A glutamate, flanked by another glutamate and a phenylalanine, sits in an acidic helix of HigA, the antidote protein of a bacterial toxin-antitoxin addiction module. Its charged tip, nonpolar stem and backbone each offer something different to a binding partner, which here is a nanobody.

The HigA target: MSKSSTTMPDNDQLPNPHPGEILLEEFLEPLALSQNALARAIDVPPRRINEIVMGKRAITADTDLRLARYFGMSEGFFLGLQADYDLMQRRRELGEQLERIAPRAA

The starting nanobody: QLQLVESGGGLVQAGGSLRLSCTASGSAFRMGWFRQGPGKEREFVAYIMWLERIKYYADSVKGRFTISRDNAKNTLYLQMNSLKSEDTAVYYCAAIRRFSPSNVVWGKGTRVTVSS

Predicted starting complex, target first:
């Protein structure tokens, strides 16, 4: 049975916010915390925070560990946001190309 | 294993209101509502991030539907106002777990019928 079911919606319809939007809207703004203050608190250049918030820079493991420590989140929380974003973006870009890869019989 | 159970569907007159609920068996990271009307493909309705500040709505429901969640109860809500016959559908709760963004977990659905 193919994965294409007439009753199942395509993942292309789900919103895919960049991790920077999540950092800005779900963390910085509710806490009245500026980007510069965050950068100082986690000992990174302010440009790193700004570029993440603007969607120009990915969250790395280094940034995740610093953010998780500061905000009290589990290690990997922010890195997971980046992975979720990247997978959905790339899946949408590949479209039907993935279907041409035959799964290896396990 | 995450499980989602919807409730609150029923028959309602056009112009009326209805509130849907979806209880998750555990923590869900991103949650939303989809619907499938008669003879139609399942379509996006509304979506909410872990914290309630980031919400998305399909154009067809903006201003009439409100999505919200109560993280203490692992429950997602959809307040539907000013209902139209076009809103008749089976409404599905959906969740995306951490570290599995391609694997959407679906509820069984709850039927909403809007009569004229």
């Amino acid at each position: 049975m193919s994965k294409s079911s007439t009753t199942m919606p395509d993942n292309d319809q789900l919103p895919n916010p960049h991790p920077g939007e999540i950092l800005l809207e779900e963390f910085l703004e509710p806490l009245a915390l500026s980007q510069n203050a965050l950068a100082r608190a986690i000992d990174v250049p302010p440009r790193r925070i700004n570029e993440i918030v603007m969607g120009k820079r990915a969250i790395t493991a280094d940034t995740d560990l610093r953010l998780a420590r500061y905000f009290g989140m589990s290690e990997g929380f922010f890195l997971g946001l980046q992975a979720d974003y990247d997978l959905m973006q790339r899946r949408r870009e590949l479209g039907e190309q993935l279907e041409r890869i035959a799964p290896r019989a396990a | 294993q995450l499980q989602l159970v919807e409730s609150g569907g029923g028959l309602v007159q056009a112009g009326g209101s209805l509130r849907l609920s979806c209880t998750a068996s555990g923590s869900a990271f991103r949650m939303g509502w989809f619907r499938q009307g008669p003879g139609k493909e399942r379509e996006f309705v509304a979506y909410i991030m872990w914290l309630e500040r980031i919400k998305y709505y399909a154009d067809s429901v903006k201003g009439r539907f409100t999505i919200s969640r109560d993280n203490a109860k692992n429950t997602l809500y959809l307040q539907m106002n000013s209902l139209k016959s076009e809103d008749t559908a089976v409404y599905y709760c959906a969740a995306i777990r951490r570290f599995s963004p391609s694997n959407v977990v679906w509820g069984k659905g709850t039927r909403v019928t809007v009569s004229s």

That glutamate is the target's Glu26. Both chains are numbered sequentially, with no antibody numbering scheme, and every mutation is in the nanobody. All structures and outcomes are computed, with each mutation judged from a predicted complex and nothing measured. Each candidate is built on and compared with the working design, the best sequence so far. At first that is the starting nanobody, which cannot be placed on HigA with any confidence.

The first candidate, R98G, ranks far better. The nanobody now has a defined position, with its Gly98 just grazing the target's Asp84. An arginine might seem a natural partner for an aspartate, but the likely lesson is about space: removing the long side chain may let the loop settle against HigA, or adopt a bend that glycine allows. R98G enters the working design.

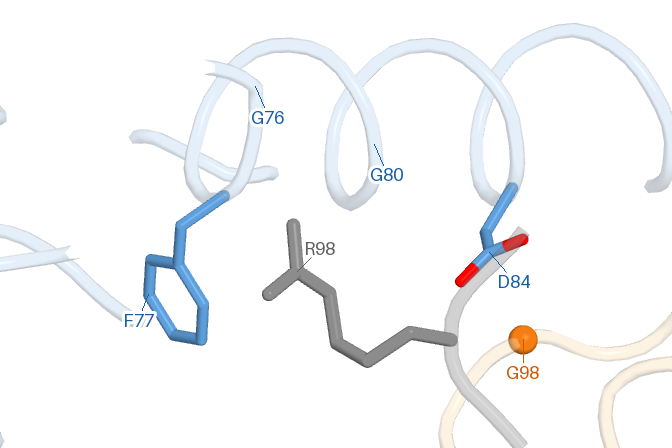
R98G is shown with the old side chain in gray, the new residue in orange, and target residues Gly76, Phe77, Gly80 and Asp84 in blue. These views use one predicted model apiece and draw its polar contacts as dashes; only those that persist from model to model count as bonds in the text.

Making Y47W and I54V together is predicted to weaken binding sharply. Beforehand, the nanobody's Tyr47 rests on the target's Pro15, while its Ile54 lies against Glu21, Ile22, Glu25 and Glu26 of the acidic helix and makes a backbone hydrogen bond to Glu26. Afterward, no reliable arrangement emerges. This pair cannot tell us which mutation is responsible, and both are dropped.

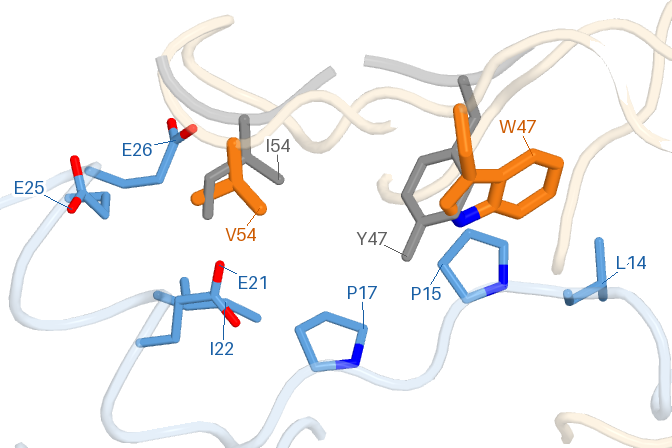
Y47W and I54V appear with target residues including Pro15, Glu21, Ile22, Glu25 and Glu26.

With Y56T, the modelled interface deteriorates badly. The nanobody's Tyr56 covers the target's Pro15 and Pro17 and hydrogen bonds to its Glu21, whereas the threonine version has no dependable placement. Threonine retains a hydroxyl but probably lacks the reach and the flat face that let tyrosine lie on proline rings. Tyr56 stays.

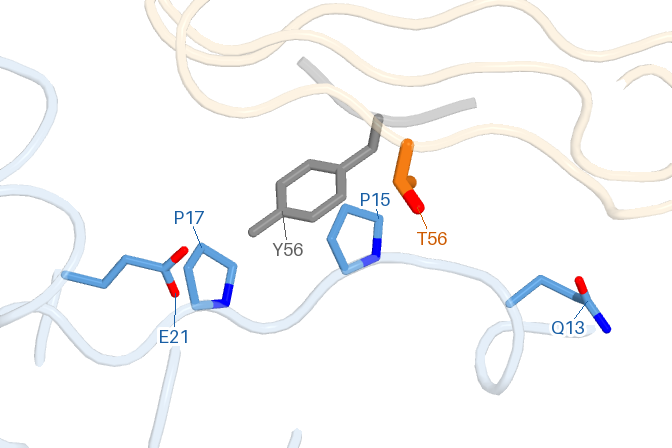
Y56T is drawn beside the target's Gln13, Pro15, Pro17 and Glu21.

L51Y is predicted to improve binding. Leucine and tyrosine both lean on the target's Glu26 and Pro30, and both make a backbone hydrogen bond to Glu26, so the contacts do not explain the gain. The working design now carries R98G and L51Y.

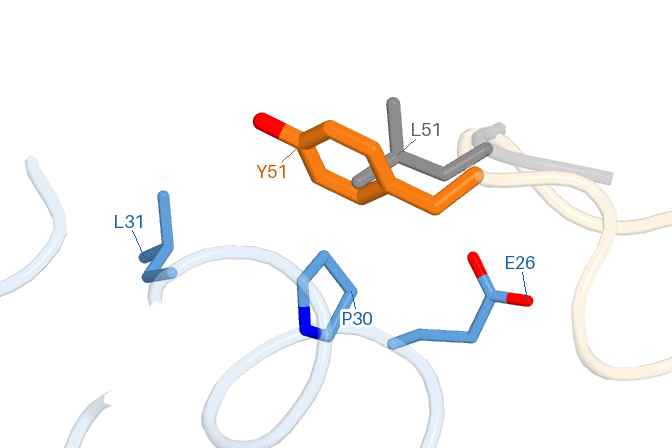
L51Y is shown near the target's Glu26, Pro30 and Leu31.

The I54N candidate ranks far worse and is discarded. Isoleucine's fit along the target helix gives way to an uncertain complex. Although that helix is acidic, its Ile22 and the carbon stems of its glutamates offer a greasy surface, and a polar amide is plausibly a poor match for it.

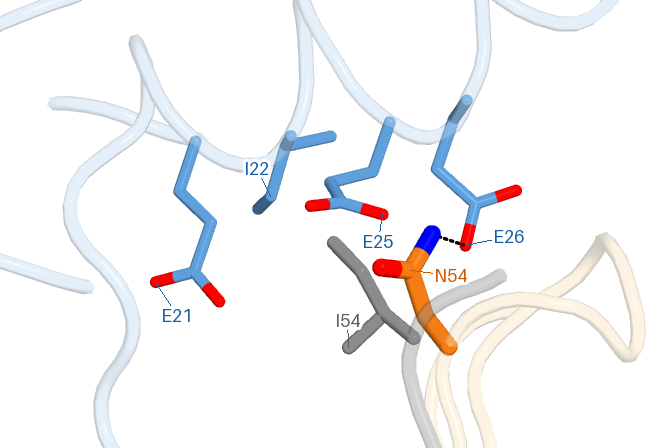
I54N appears with the target's Glu21, Ile22, Glu25 and Glu26.

On its own, I54V is predicted to impair binding severely. Valine keeps the backbone hydrogen bond to the target's Glu26 and still touches Glu25 and Glu26, but no longer reaches Glu21 or Ile22. A new salt bridge from the nanobody's Arg53 to the target's Glu29 does not compensate. Losing a single carbon is thus enough for a large setback, which leaves the role of Y47W in the earlier pair unknown. Ile54 is retained.

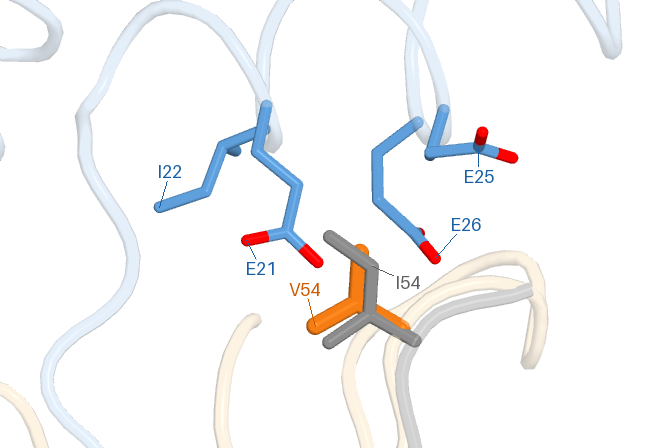
I54V is drawn against target residues Glu21, Ile22, Glu25 and Glu26.

Y47P ranks far worse. Proline still touches the target's Pro15, but the hydrogen bond that tyrosine makes to the Pro15 backbone is gone. Proline may also distort the nanobody strand that holds it. The nanobody's Arg42 and Trp106 gain contact with the target's Pro9, yet that is not enough, and Tyr47 remains.

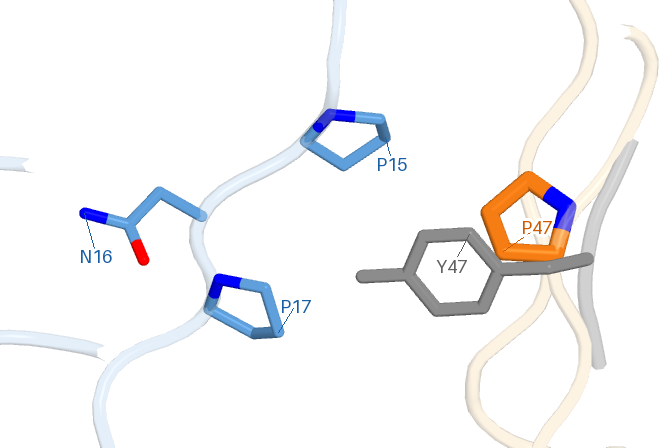
Y47P is shown alongside the target's Pro15, Asn16 and Pro17.

Combining F29M with F99R makes the modelled interface deteriorate greatly. In the working design, Phe29 nestles among the target's Ile22, Glu26, Phe27 and Phe77, while Phe99 meets the target's Leu14, Asn16, Asp84 and Met88. Without these rings, the nanobody finds no convincing position. Flexible methionine may fill the first site poorly, or charged arginine may be unwelcome beside the nonpolar residues of the second. The effects cannot be separated, and neither mutation is kept.

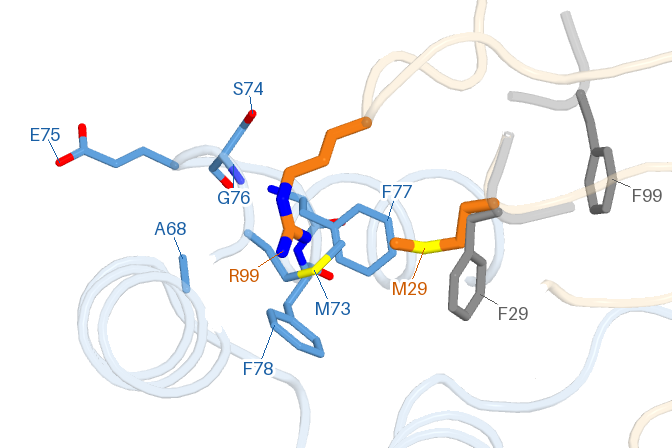
The F29M and F99R variant is laid onto the earlier design's pose, with target residues Ala68 and Met73 through Phe78 drawn.

Y51A and S102P together are predicted to strengthen binding. Alanine preserves tyrosine's contacts with the target's Glu26 and Pro30, including the backbone hydrogen bond, so these need no large ring. The nanobody's Ser102 has no consistent partner, but Pro102 rests on the target's Met8, and nearby Ser100 now touches the target's Leu87. Proline may both stiffen the loop and supply nonpolar surface, though the credit belongs to the pair. Both join R98G in the working design.

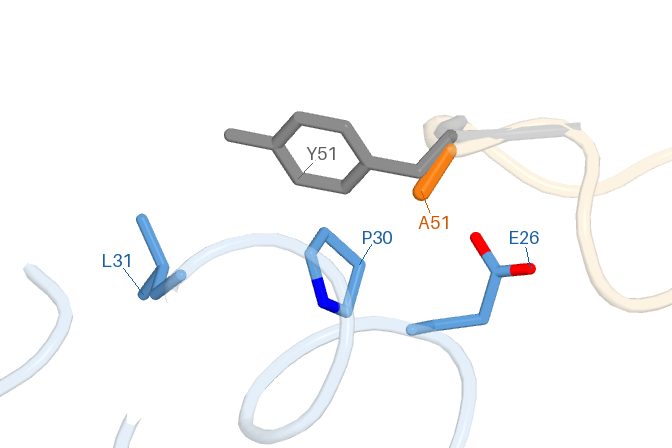
Y51A appears with the target's Glu26, Pro30 and Leu31.

The candidate carrying N103G ranks far worse. Neither asparagine nor glycine is in steady contact with HigA, yet the nanobody shifts. Its Phe34 loses the target's Met8, its Phe99 trades the target's Met8 and Met88 for Gly80 and Ala83, and its Met49 picks up the target's Pro17. Asn103 may help hold the loop in shape, a job that flexible glycine would do poorly, and it stays.

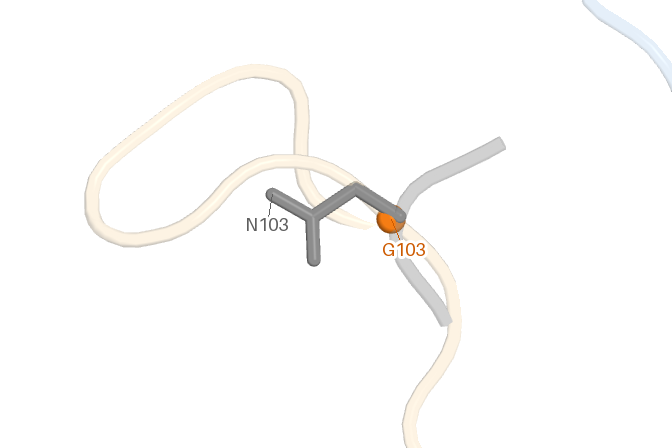
N103G is shown with the old binder laid onto the new pose and no target residue close enough to draw.

Y56L is predicted to weaken binding greatly. Tyrosine's contact with the target's Pro15 and Pro17 is replaced by a complex too uncertain to interpret, so the mutation is set aside. With both a small polar residue and a branched nonpolar one faring badly here, the aromatic ring looks important, although its hydroxyl could also contribute.

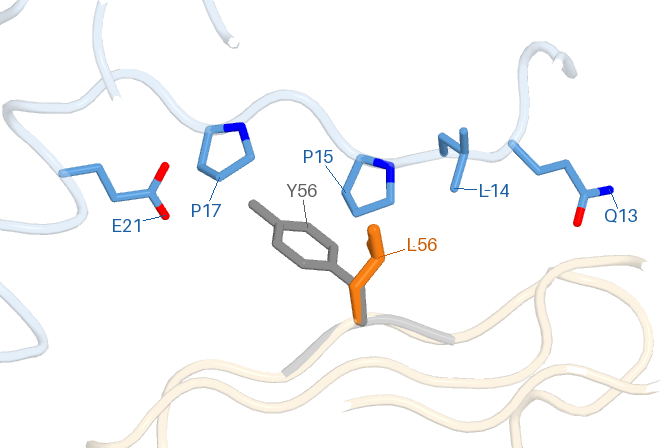
The Y56L variant is laid onto the earlier design's pose beside the target's Gln13, Leu14, Pro15, Pro17 and Glu21.

S100N leaves predicted binding about the same. Asparagine keeps serine's backbone hydrogen bond to the target's Asp84 and its contact with Leu87, and adds hydrogen bonds to the target's Asp84 and Arg91. Such bonds may only repay the cost of taking polar groups away from water. The working design keeps Ser100.

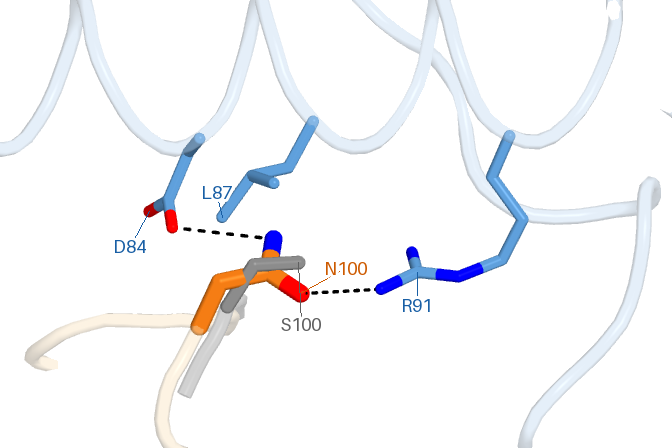
S100N is drawn with the target's Asp84, Leu87 and Arg91.

I54L ranks roughly level with the working design. Leucine reproduces isoleucine's contacts with the target's Glu21, Ile22, Glu25 and Glu26, backbone hydrogen bond included, and the nanobody's Tyr47 gains a hydrogen bond to the backbone of the target's Pro15. Set beside valine and asparagine, this suggests that sufficient nonpolar bulk matters more than where the side chain branches. The mutation is not carried forward.

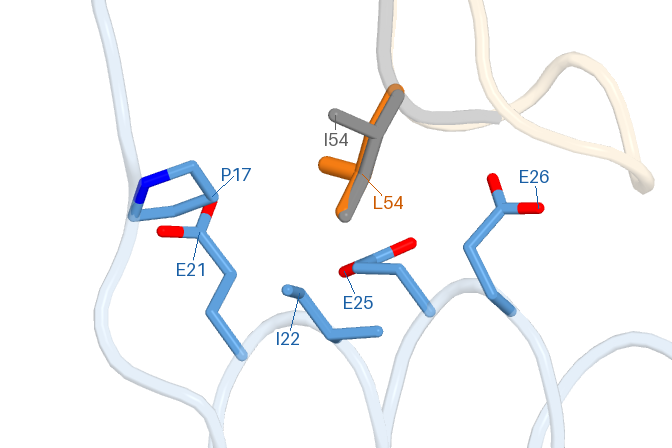
I54L is shown among target residues Pro17, Glu21, Ile22, Glu25 and Glu26.

With F99L, the modelled interface is about as good as before. Leucine gives up the target's Met8 and Leu14 but stays against Asp84 and Met88 and keeps the backbone hydrogen bond to Asp84. Meanwhile, the nanobody's Trp106 reaches the target's Thr6. A ring appears dispensable at this position, but with no clear gain Phe99 remains.

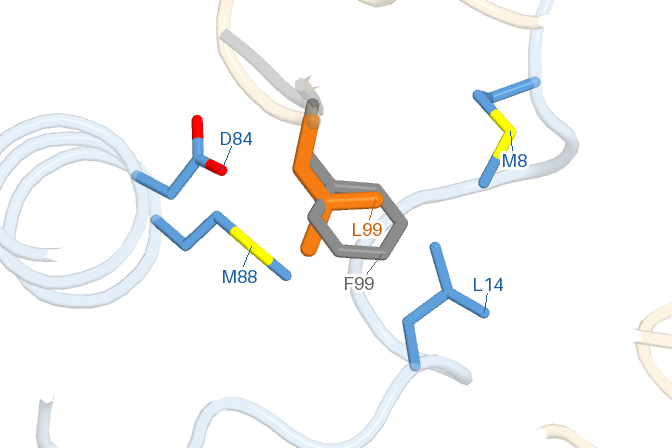
F99L appears beside the target's Met8, Leu14, Asp84 and Met88.

E52G makes little difference to the ranking. Glutamate and glycine alike only brush the target's Glu26, which suggests that this side chain contributes little even though its neighbors engage the helix. Glu52 is left in place.

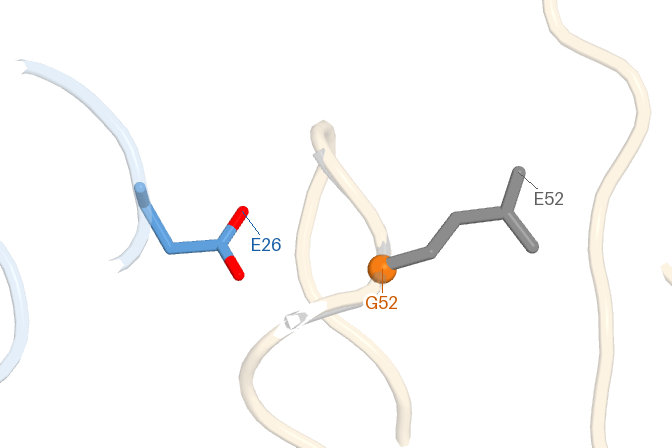
E52G is drawn with the target's Glu26.

F29L is predicted to impair binding heavily. Where phenylalanine fits against the target's Ile22, Glu26, Phe27 and Phe77, leucine merely skims Phe77 and Leu81, and the nanobody's Tyr56 also loses the target's Pro17. A new salt bridge from Arg53 to the target's Glu29 and a hydrogen bond from Ser100 to the target's Arg91 do not make up for this. This partly aromatic pocket seems to need a broad ring, and Phe29 stays.

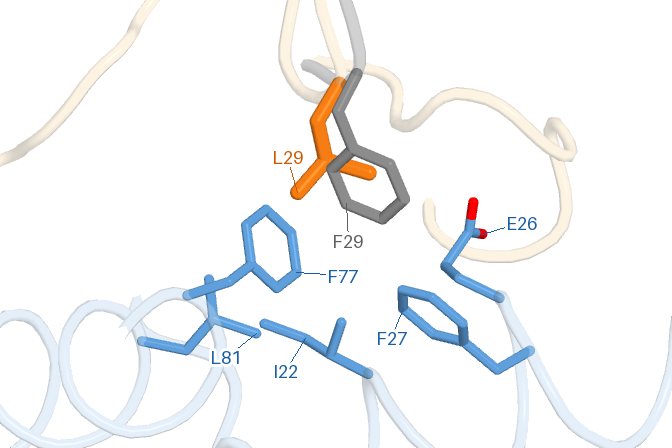
F29L is shown with target residues Ile22, Glu26, Phe27, Phe77 and Leu81.

The best design overall differs from the start by R98G, L51A (by way of tyrosine) and S102P. It ranks far better than the starting nanobody, and its interface is predicted with confidence.

Its sequence: QLQLVESGGGLVQAGGSLRLSCTASGSAFRMGWFRQGPGKEREFVAYIMWAERIKYYADSVKGRFTISRDNAKNTLYLQMNSLKSEDTAVYYCAAIRGFSPPNVVWGKGTRVTVSS

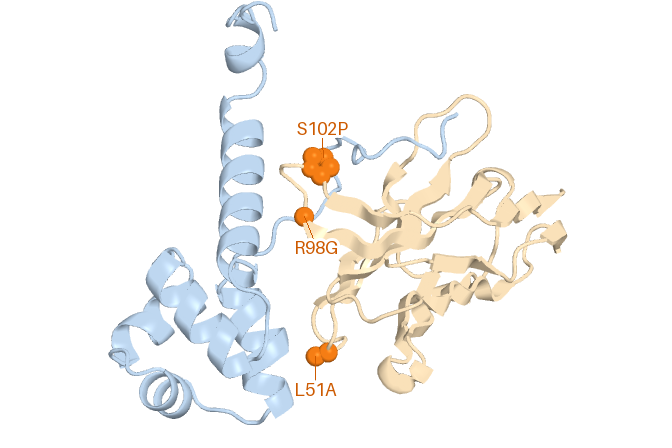
The whole final complex is shown with the target in pale blue, the binder in pale orange, and side chains that differ from the start as orange spheres.

What the predictions favor against HigA is nonpolar fit around a set of backbone hydrogen bonds. The target's Glu26 takes such bonds from the nanobody's Trp50, Ala51, Arg53 and Ile54, and the target's Asp84 takes them from Phe99 and Ser100, along with a salt bridge from the nanobody's Arg30. Around these anchors, the preferred binder has phenylalanine at 29 for the pocket by the target's Phe27 and Phe77, isoleucine or leucine at 54 for the acidic helix, and tyrosines at 47 and 56 over the target's Pro15 to Pro17 stretch. Position 99 accepts phenylalanine or leucine, in a loop that does best with glycine at 98 and asparagine at 103. Proline at 102, against the target's Met8, is favored in combination with alanine at 51.

The predictions argue against arginine at 98, a shorter or polar residue at 54, proline at 47, glycine at 103, and giving up the rings at 29 or 56. Extra hydrogen bonds and salt bridges are tempting on so charged a target, but in these models they do not make up for lost packing.